Design review: a helical minibinder on a BlaI/MecI/CopY family regulator

The target is a BlaI/MecI/CopY family transcriptional regulator from Verrucomicrobium, possibly one domain of it; the family is best known for DNA-binding repressors. The binder is a 70-residue minibinder made of three helices. Every structure here, and every gain, loss or tie in binding, is a computational estimate, not a measurement.

Target sequence: MKRKLHELSRRERQIMELILVKGSASAAEVEAGIPDAPSYSAIRALLRILEEKGHLKHREEGGRYVYEPIEAPQTASRSALQQVVKTFFGGSLADAVAAFVDDKDGDLSSDELKRLEDIIKKAGKPGSEPRAS

Starting design: DKKEKRALAEFAKKFEEIFEKYKKGGESKQVVFKKFNQLVDEAEEGGYSEELIKGLFPIYFIFIYLIIQQ

The starting design lays all three helices on the target. Helix 1 sets K5 and L8 on the target's F88 and pairs K13 with D103. Helix 2 places F33 on E17 and V21, and gathers N37, V40 and D41 around R13. Helix 3 supplies most of the greasy surface: F57 on H6 and E7, P58 on A80, Q83 and V84, I62 on A80 and L81, Y65 on L20, P73, A76 and S77, and I68 on L20 and V21. Y60, in the same helix, packs on R13 and hydrogen-bonds E17. Each mutant below is built on the incumbent, the best design so far, and judged against it.

1. The first swap is E16F, in helix 1. In the E16F variant, the interaction with the target is predicted to be strengthened, so it becomes the incumbent. E16 has only a marginal contact with the target's K104. F16 instead covers E112, R115, L116 and I119, and the binder's F19 now also reaches I119. The likely reason is that a large aromatic ring gives L116 and I119 a nonpolar partner that a glutamate cannot.

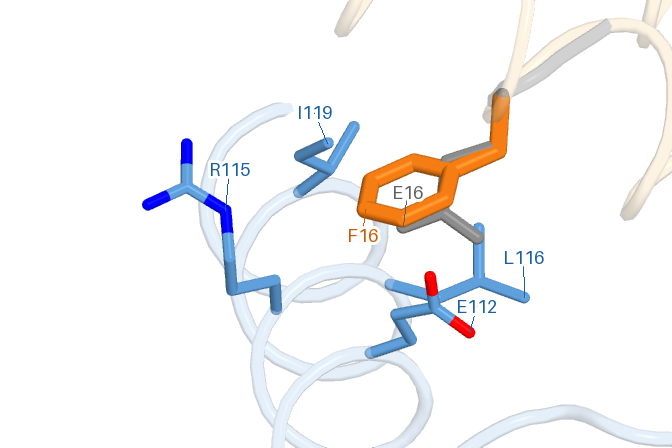
E16F in close-up, with the old side chain in gray, the new one in orange and the target's E112, R115, L116 and I119 in blue. Throughout, dashed lines are the polar contacts of just the one model drawn; the text follows the consensus of the predictions, so the two can differ.

2. Next is Y60F, in the middle of helix 3. Predicted binding strength for the Y60F variant seems lower than for the incumbent, which stays. Y60 packs on the target's R13 and hydrogen-bonds E17; the model does not place F60 with confidence. The swap removes only a hydroxyl, so the lost hydrogen bond to E17 is the probable cost.

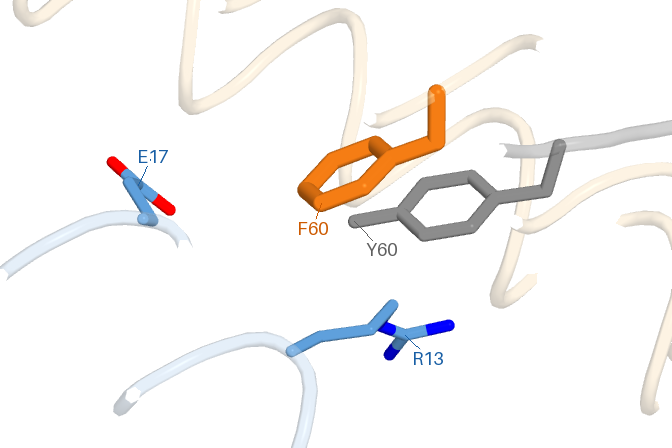
Y60F in close-up, with the target's R13 and E17.

3. This mutant pairs F16V in helix 1 with F61A in helix 3. F16V + F61A on the binder: predicted binding far down vs. the incumbent, which is kept. F16 covers the target's E112, R115, L116 and I119, while F61 sits on L8 and H55. Neither replacement is placed confidently. Both swaps trade a big ring for a small side chain, which probably leaves nonpolar surface uncovered, but the pair cannot say which loss matters more.

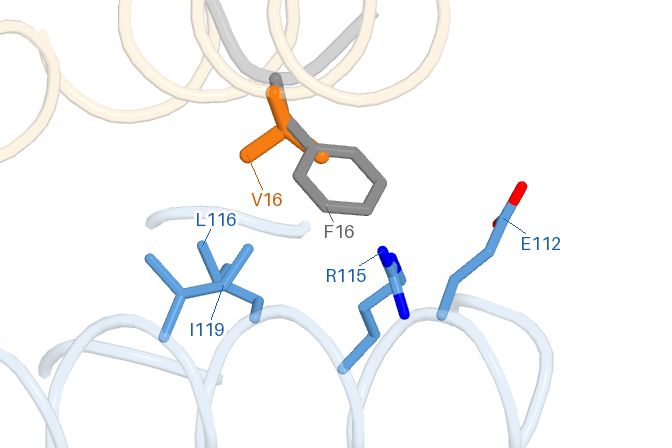
F16V in close-up, with the target's E112, R115, L116 and I119.

4. L8S changes a leucine near the start of helix 1. With L8S, the binder may well bind the target far less avidly, by the model's estimate, and the incumbent stands. The binder's L8 packs on the target's F88; S8 has no reliable placement. A small polar serine is presumably a poor match for an aromatic ring that leucine can cover.

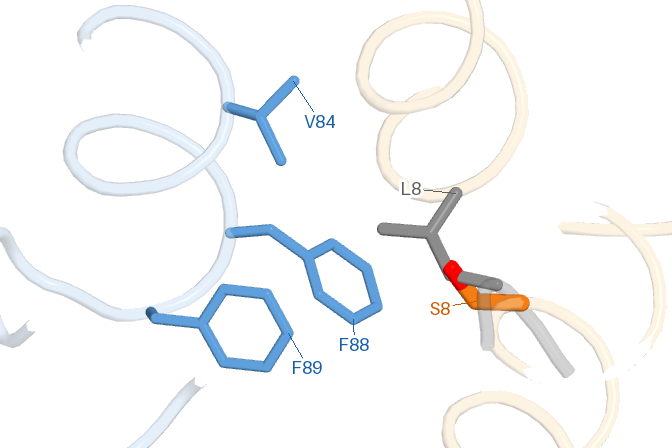
L8S in close-up, with the target's V84, F88 and F89.

5. E17K reverses a charge in helix 1. E17K is predicted to render the binder more potent at binding the target, and it is carried forward. The binder's E17 has no lasting contact with the target, whereas K17 packs on L108. Nearby, the K13 side chain gains a hydrogen bond to the backbone of D102, and F16 extends onto L108. This stretch of the target carries D102, D103 and D107, so a positive charge plausibly suits it better than a negative one.

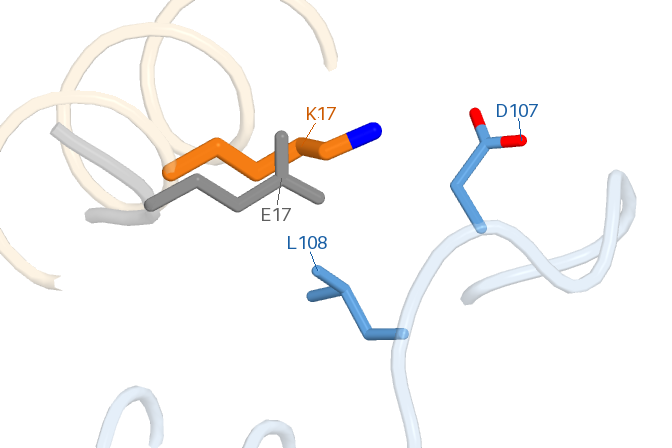
E17K in close-up, with the target's D107 and L108.

6. Two helix 2 positions change together: N37I + V40A. Engagement of the target by the N37I + V40A variant is predicted to wane sharply, and the incumbent holds. N37 hydrogen-bonds the target's R13 and E17 and packs on R13, where V40 also rests. Neither new side chain is confidently placed. Isoleucine cannot replace N37's hydrogen bonds, which may explain part of the drop, though V40A could contribute too.

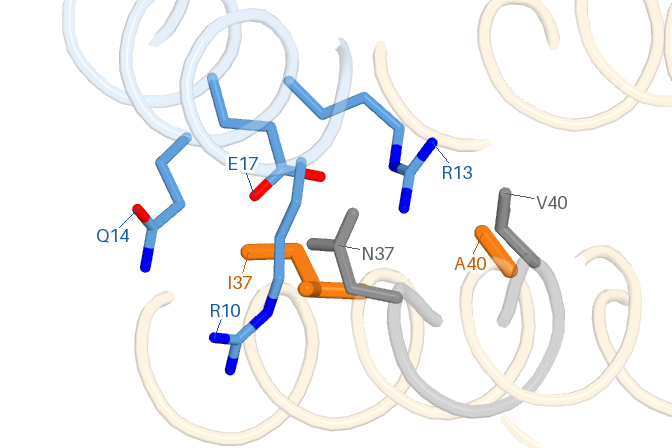
N37I + V40A in close-up, with the target's R10, R13, Q14 and E17.

7. This mutant joins E50D and F57I, both in helix 3. In the E50D + F57I variant, the interaction with the target is predicted to be strengthened, and it takes over as incumbent. E50 gives up a salt bridge with the target's K4, and D50 finds no stable partner. F57 sits on H6, E7 and L8; I57 moves to L5, H6 and R13. Around them, E44 forms a salt bridge with R13, P58 reaches L5 and I59 reaches V84, while N37 lets go of R13. The nonpolar gains may outweigh the lost charge pair, but the two swaps are not separated.

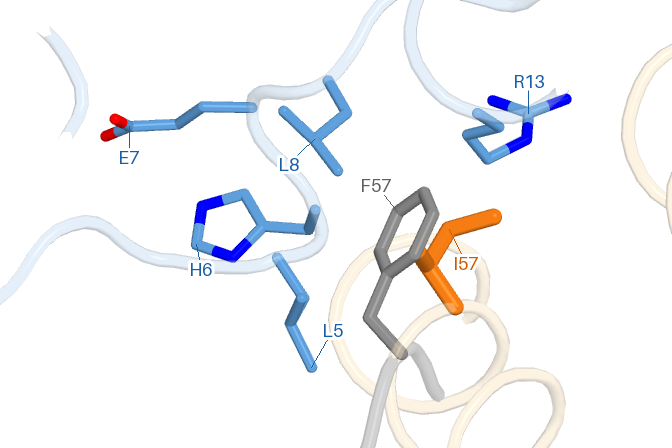
F57I in close-up, with the target's L5, H6, E7, L8 and R13.

8. A9I + F19Y alters two helix 1 positions. Predicted binding strength for the A9I + F19Y variant seems higher than for the incumbent, which it replaces. A9 touches only the target's F100, whereas I9 spans F89, A99 and F100. Y19 keeps the contact F19 had with I119. Some contacts go: the binder's L8 leaves F100, and K13 loses its hydrogen bond to the D102 backbone. The larger nonpolar side chain at 9 is the likelier source of the gain, though this pair does not prove it.

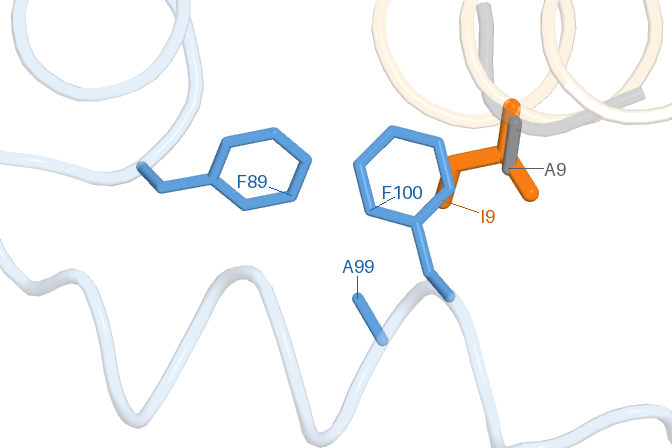
A9I in close-up, with the target's F89, A99 and F100.

9. L8Q + F16A revisits two helix 1 positions. L8Q + F16A on the binder: predicted binding far down vs. the incumbent, which remains. Q8 still packs on the target's F88, but A16 holds none of F16's contacts with L108, E112, R115, L116 and I119. K13 also loses its salt bridge with D103. Alanine is simply too small to fill the place of a phenylalanine, a probable main cost, with L8Q's share unresolved.

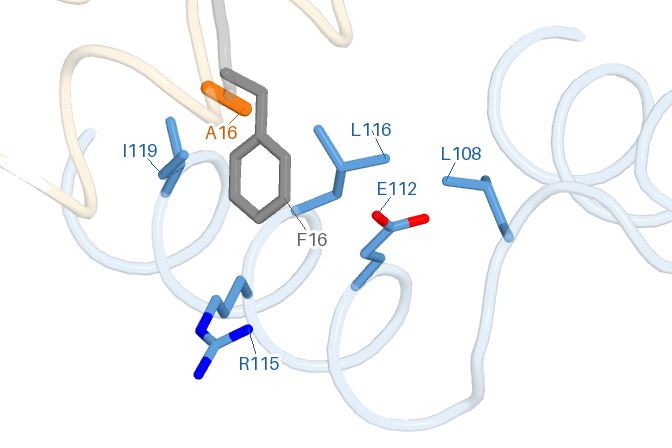
F16A in close-up, with the target's L108, E112, R115, L116 and I119.

10. I57D tests position 57 in helix 3 by itself. With I57D, the binder may well bind the target far less avidly, the model suggests, so the incumbent stays. I57 packs on the target's L5, H6 and R13, and D57 cannot be placed with confidence. A short charged side chain probably cannot supply the nonpolar contact that isoleucine makes with L5.

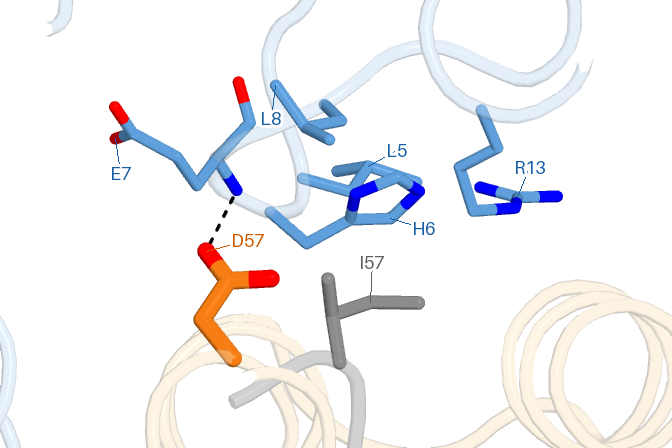
I57D in close-up, with the target's L5, H6, E7, L8 and R13.

11. K5V + E20Y removes a charge from each of two helix 1 positions. K5V + E20Y is predicted to render the binder neither more nor less potent at binding the target, and the incumbent is retained. V5 keeps the packing on the target's F88 and F89. E20 forms a salt bridge with R115 but lies near the like-charged E112; Y20 packs on both. Losing the attraction and the repulsion together may roughly balance.

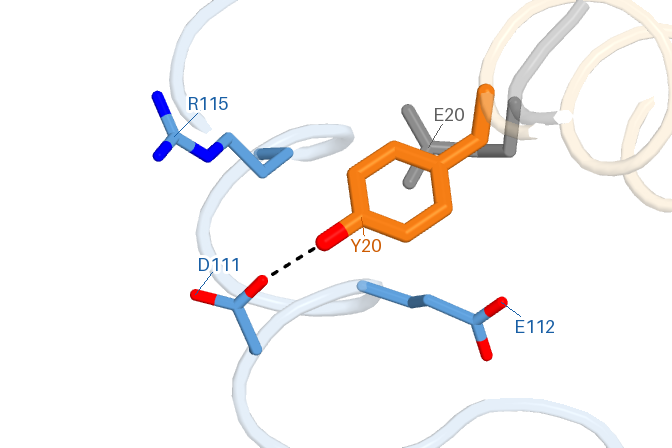
E20Y in close-up, with the target's D111, E112 and R115.

12. F16M is a single swap at position 16. Engagement of the target by the F16M variant is predicted to wane, and the incumbent stays. M16 still packs on the target's E112 and R115 but gives up L108, L116 and I119, and Y19 leaves I119 as well. Methionine is nonpolar too, so the loss probably reflects the missing aromatic bulk rather than polarity.

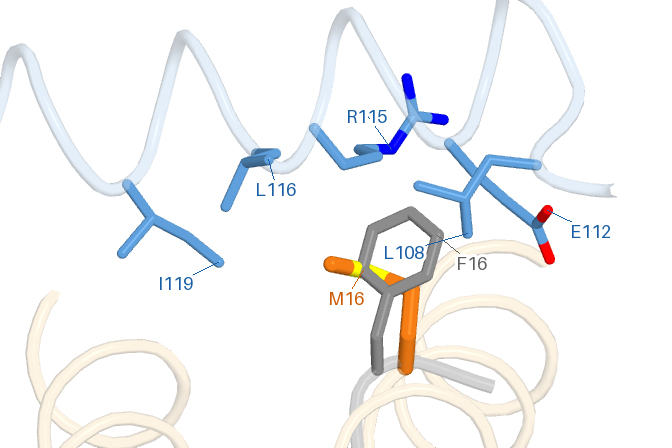
F16M in close-up, with the target's L108, E112, R115, L116 and I119.

13. K54R + I64D changes two helix 3 positions. In the K54R + I64D variant, the interaction with the target is predicted to be greatly weakened, leaving the incumbent in place. K54 packs on the target's H6, and I64 on E17 and L20; neither replacement has a dependable position. D64 would bring a negative charge beside E17 and remove a nonpolar partner from L20, a plausible cause, although K54R is not ruled out.

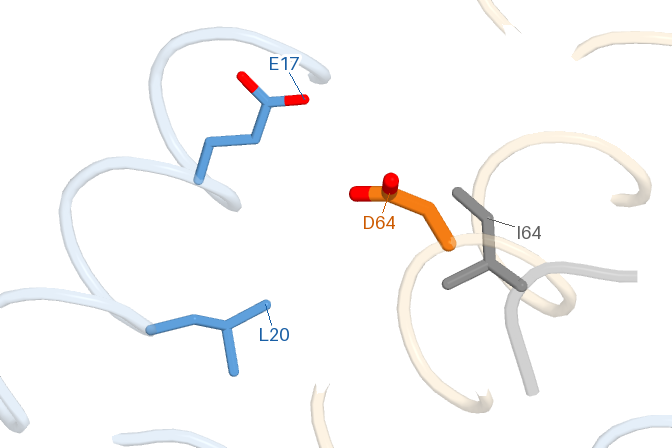
I64D in close-up, with the target's E17 and L20.

14. E10Y swaps a helix 1 glutamate for tyrosine. Predicted binding strength for the E10Y variant seems level with the incumbent, which is kept. E10 merely sits near the target's like-charged D105, and Y10 makes no stable contact. Elsewhere, small gains and losses offset: the binder's L8 reaches F89 as I9 leaves it. With so little contact before or after, a flat result is unsurprising.

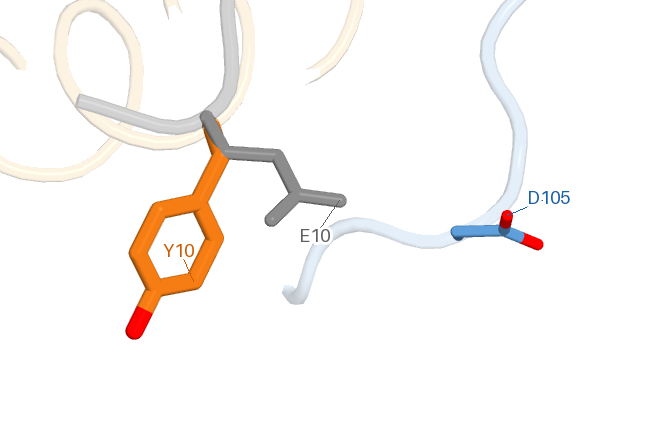
E10Y in close-up, with the target's D105.

15. D41S removes a charge from helix 2. D41S on the binder: predicted binding flat vs. the incumbent, which carries on. D41 forms a salt bridge with the target's R10, and S41 has only a faint contact there. The contacts alone would suggest a loss, so they do not explain the tie; this salt bridge may add little overall.

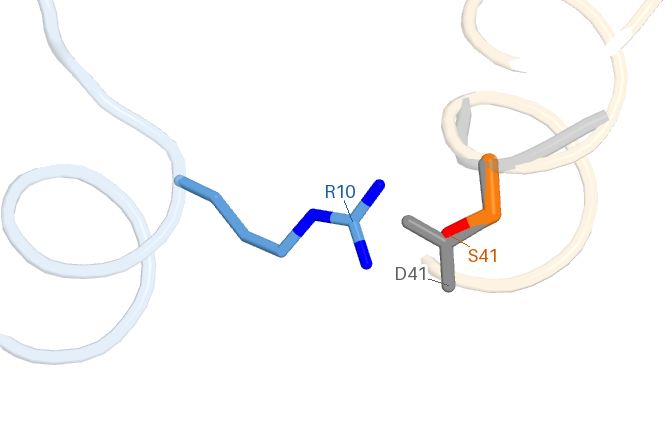
D41S in close-up, with the target's R10.

16. K13D in helix 1 is combined with I64V in helix 3. With K13D + I64V, the binder may well bind the target less avidly, according to the prediction, and the incumbent stays. K13 pairs with the target's D103 and packs on L108, while D13 has no lasting contact. V64 loses E17 and only grazes L20. An aspartate facing an acidic stretch likely hurts, but the smaller side chain at 64 may share the blame.

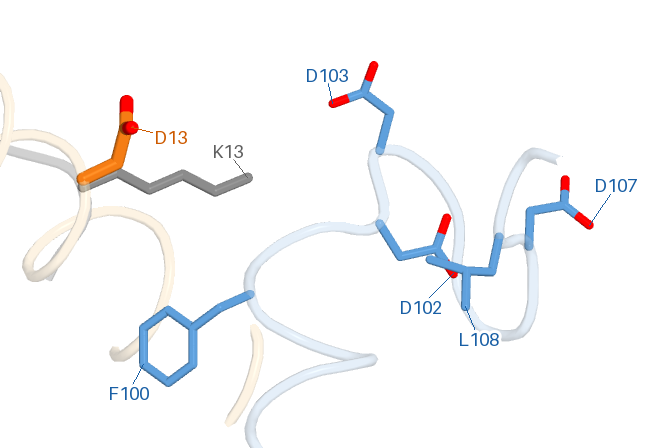
K13D in close-up, with the target's F100, D102, D103, D107 and L108.

17. E51P + I57A changes two more helix 3 positions. E51P + I57A is predicted to render the binder far less potent at binding the target, so the incumbent survives. P51 keeps a slight contact with the target's F88, while A57 retreats from L5, H6 and R13 to a faint touch on E7. E44 also loses its salt bridge with R13. Alanine offers less nonpolar surface than isoleucine, and proline tends to disturb helices; either could be responsible.

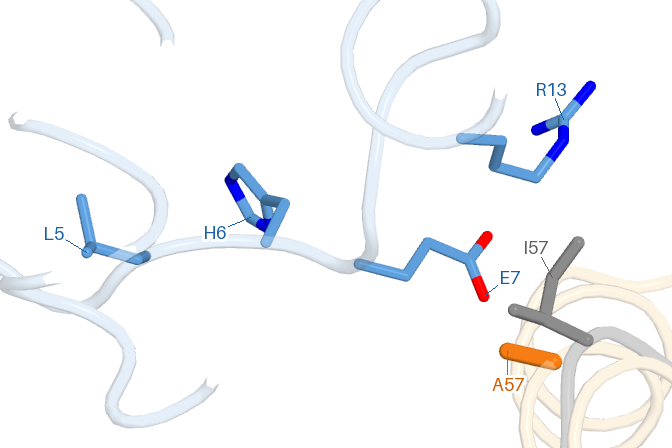
I57A in close-up, with the target's L5, H6, E7 and R13.

18. K54E + L66Q puts new polar groups at two helix 3 positions. Engagement of the target by the K54E + L66Q variant is predicted to intensify, and it becomes the incumbent. E54 keeps K54's packing on the target's H6 and adds a hydrogen bond to T87. Q66 holds L66's place on I119. The new hydrogen bond may account for the gain, though the two swaps arrive together.

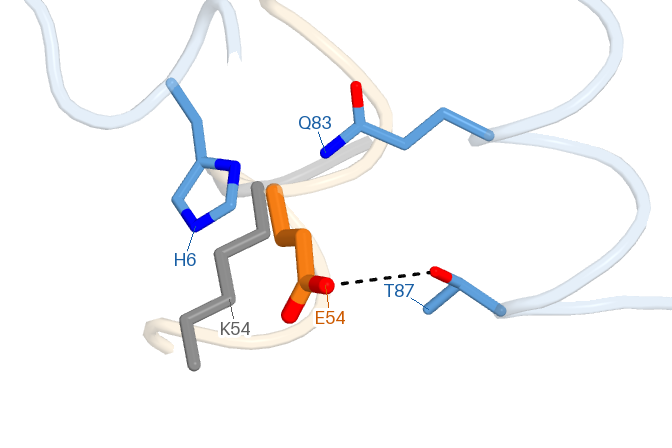
K54E in close-up, with the target's H6, Q83 and T87.

19. I53L + P58L introduces two leucines in helix 3. In the I53L + P58L variant, the interaction with the target is predicted to be strengthened, and it becomes the incumbent. L53 settles on the target's H6, which I53 hardly meets. L58 keeps P58's contacts with A80, Q83 and V84 and adds L5. K13 also regains its hydrogen bond to the D102 backbone, while I57 leaves R13 and I59 leaves V84. Extra nonpolar reach at 53 and 58 probably helps, in shares the pair cannot assign.

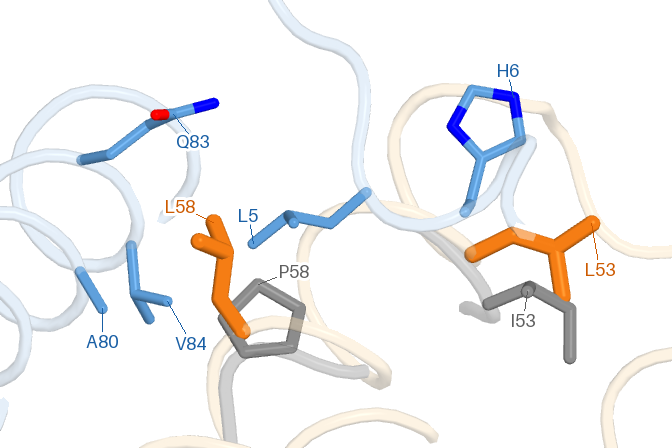
I53L + P58L in close-up, with the target's L5, H6, A80, Q83 and V84.

The last mutant, I53L + P58L, is the best design overall, with a large predicted improvement over the start and a confidently modelled interface.

Final design: DKKEKRALIEFAKKFFKIYEKYKKGGESKQVVFKKFNQLVDEAEEGGYSDELLEGLILIYFIFIYQIIQQ

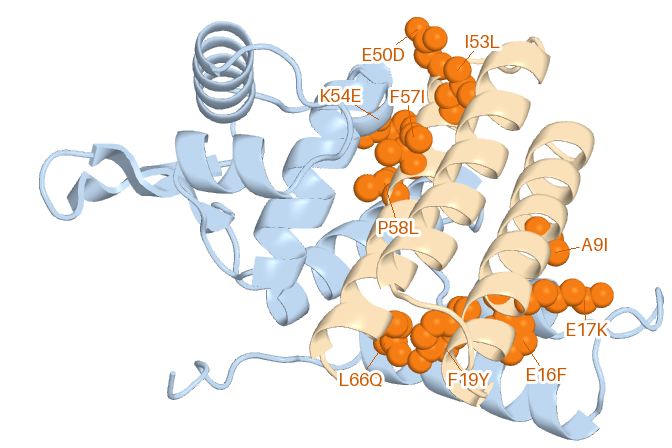
The whole final complex, with the target in pale blue, the binder in pale orange and the side chains that differ from the start as orange spheres.

What does this target want from a binder? The predictions favor a broad nonpolar face with a few well-placed polar contacts.

On helix 1, keep phenylalanine at 16 to cover the target's L108, L116 and I119. Methionine alone does worse there, and valine and alanine both appear in much weaker pairs. Keep leucine at 8 against F88: serine alone is very costly, and glutamine fails only in company with F16A. Isoleucine at 9 looks useful beside F89, A99 and F100. Lysine suits 17, near the acidic stretch around D102 to D107, and probably 13 as well.

On helix 3, position 57 wants a medium-sized nonpolar side chain against L5 and H6. Aspartate alone is badly tolerated, and alanine does poorly alongside E51P. Leucines at 53 and 58 and glutamate at 54 belong to favorable pairs, so their separate worth is still open. Keep the tyrosine at 60, whose hydroxyl appears to matter beside R13 and E17. A nonpolar side chain at 64 is the cautious choice.

On helix 2, leave N37 and V40 together around R13 until they are tested apart. Positions 10 and 41 tolerate the single swaps tried, and 5 and 20 tolerate theirs as a pair, so these are the places with room for change. Above all, avoid shrinking the large nonpolar side chains or placing negative charge against the target's acidic stretch.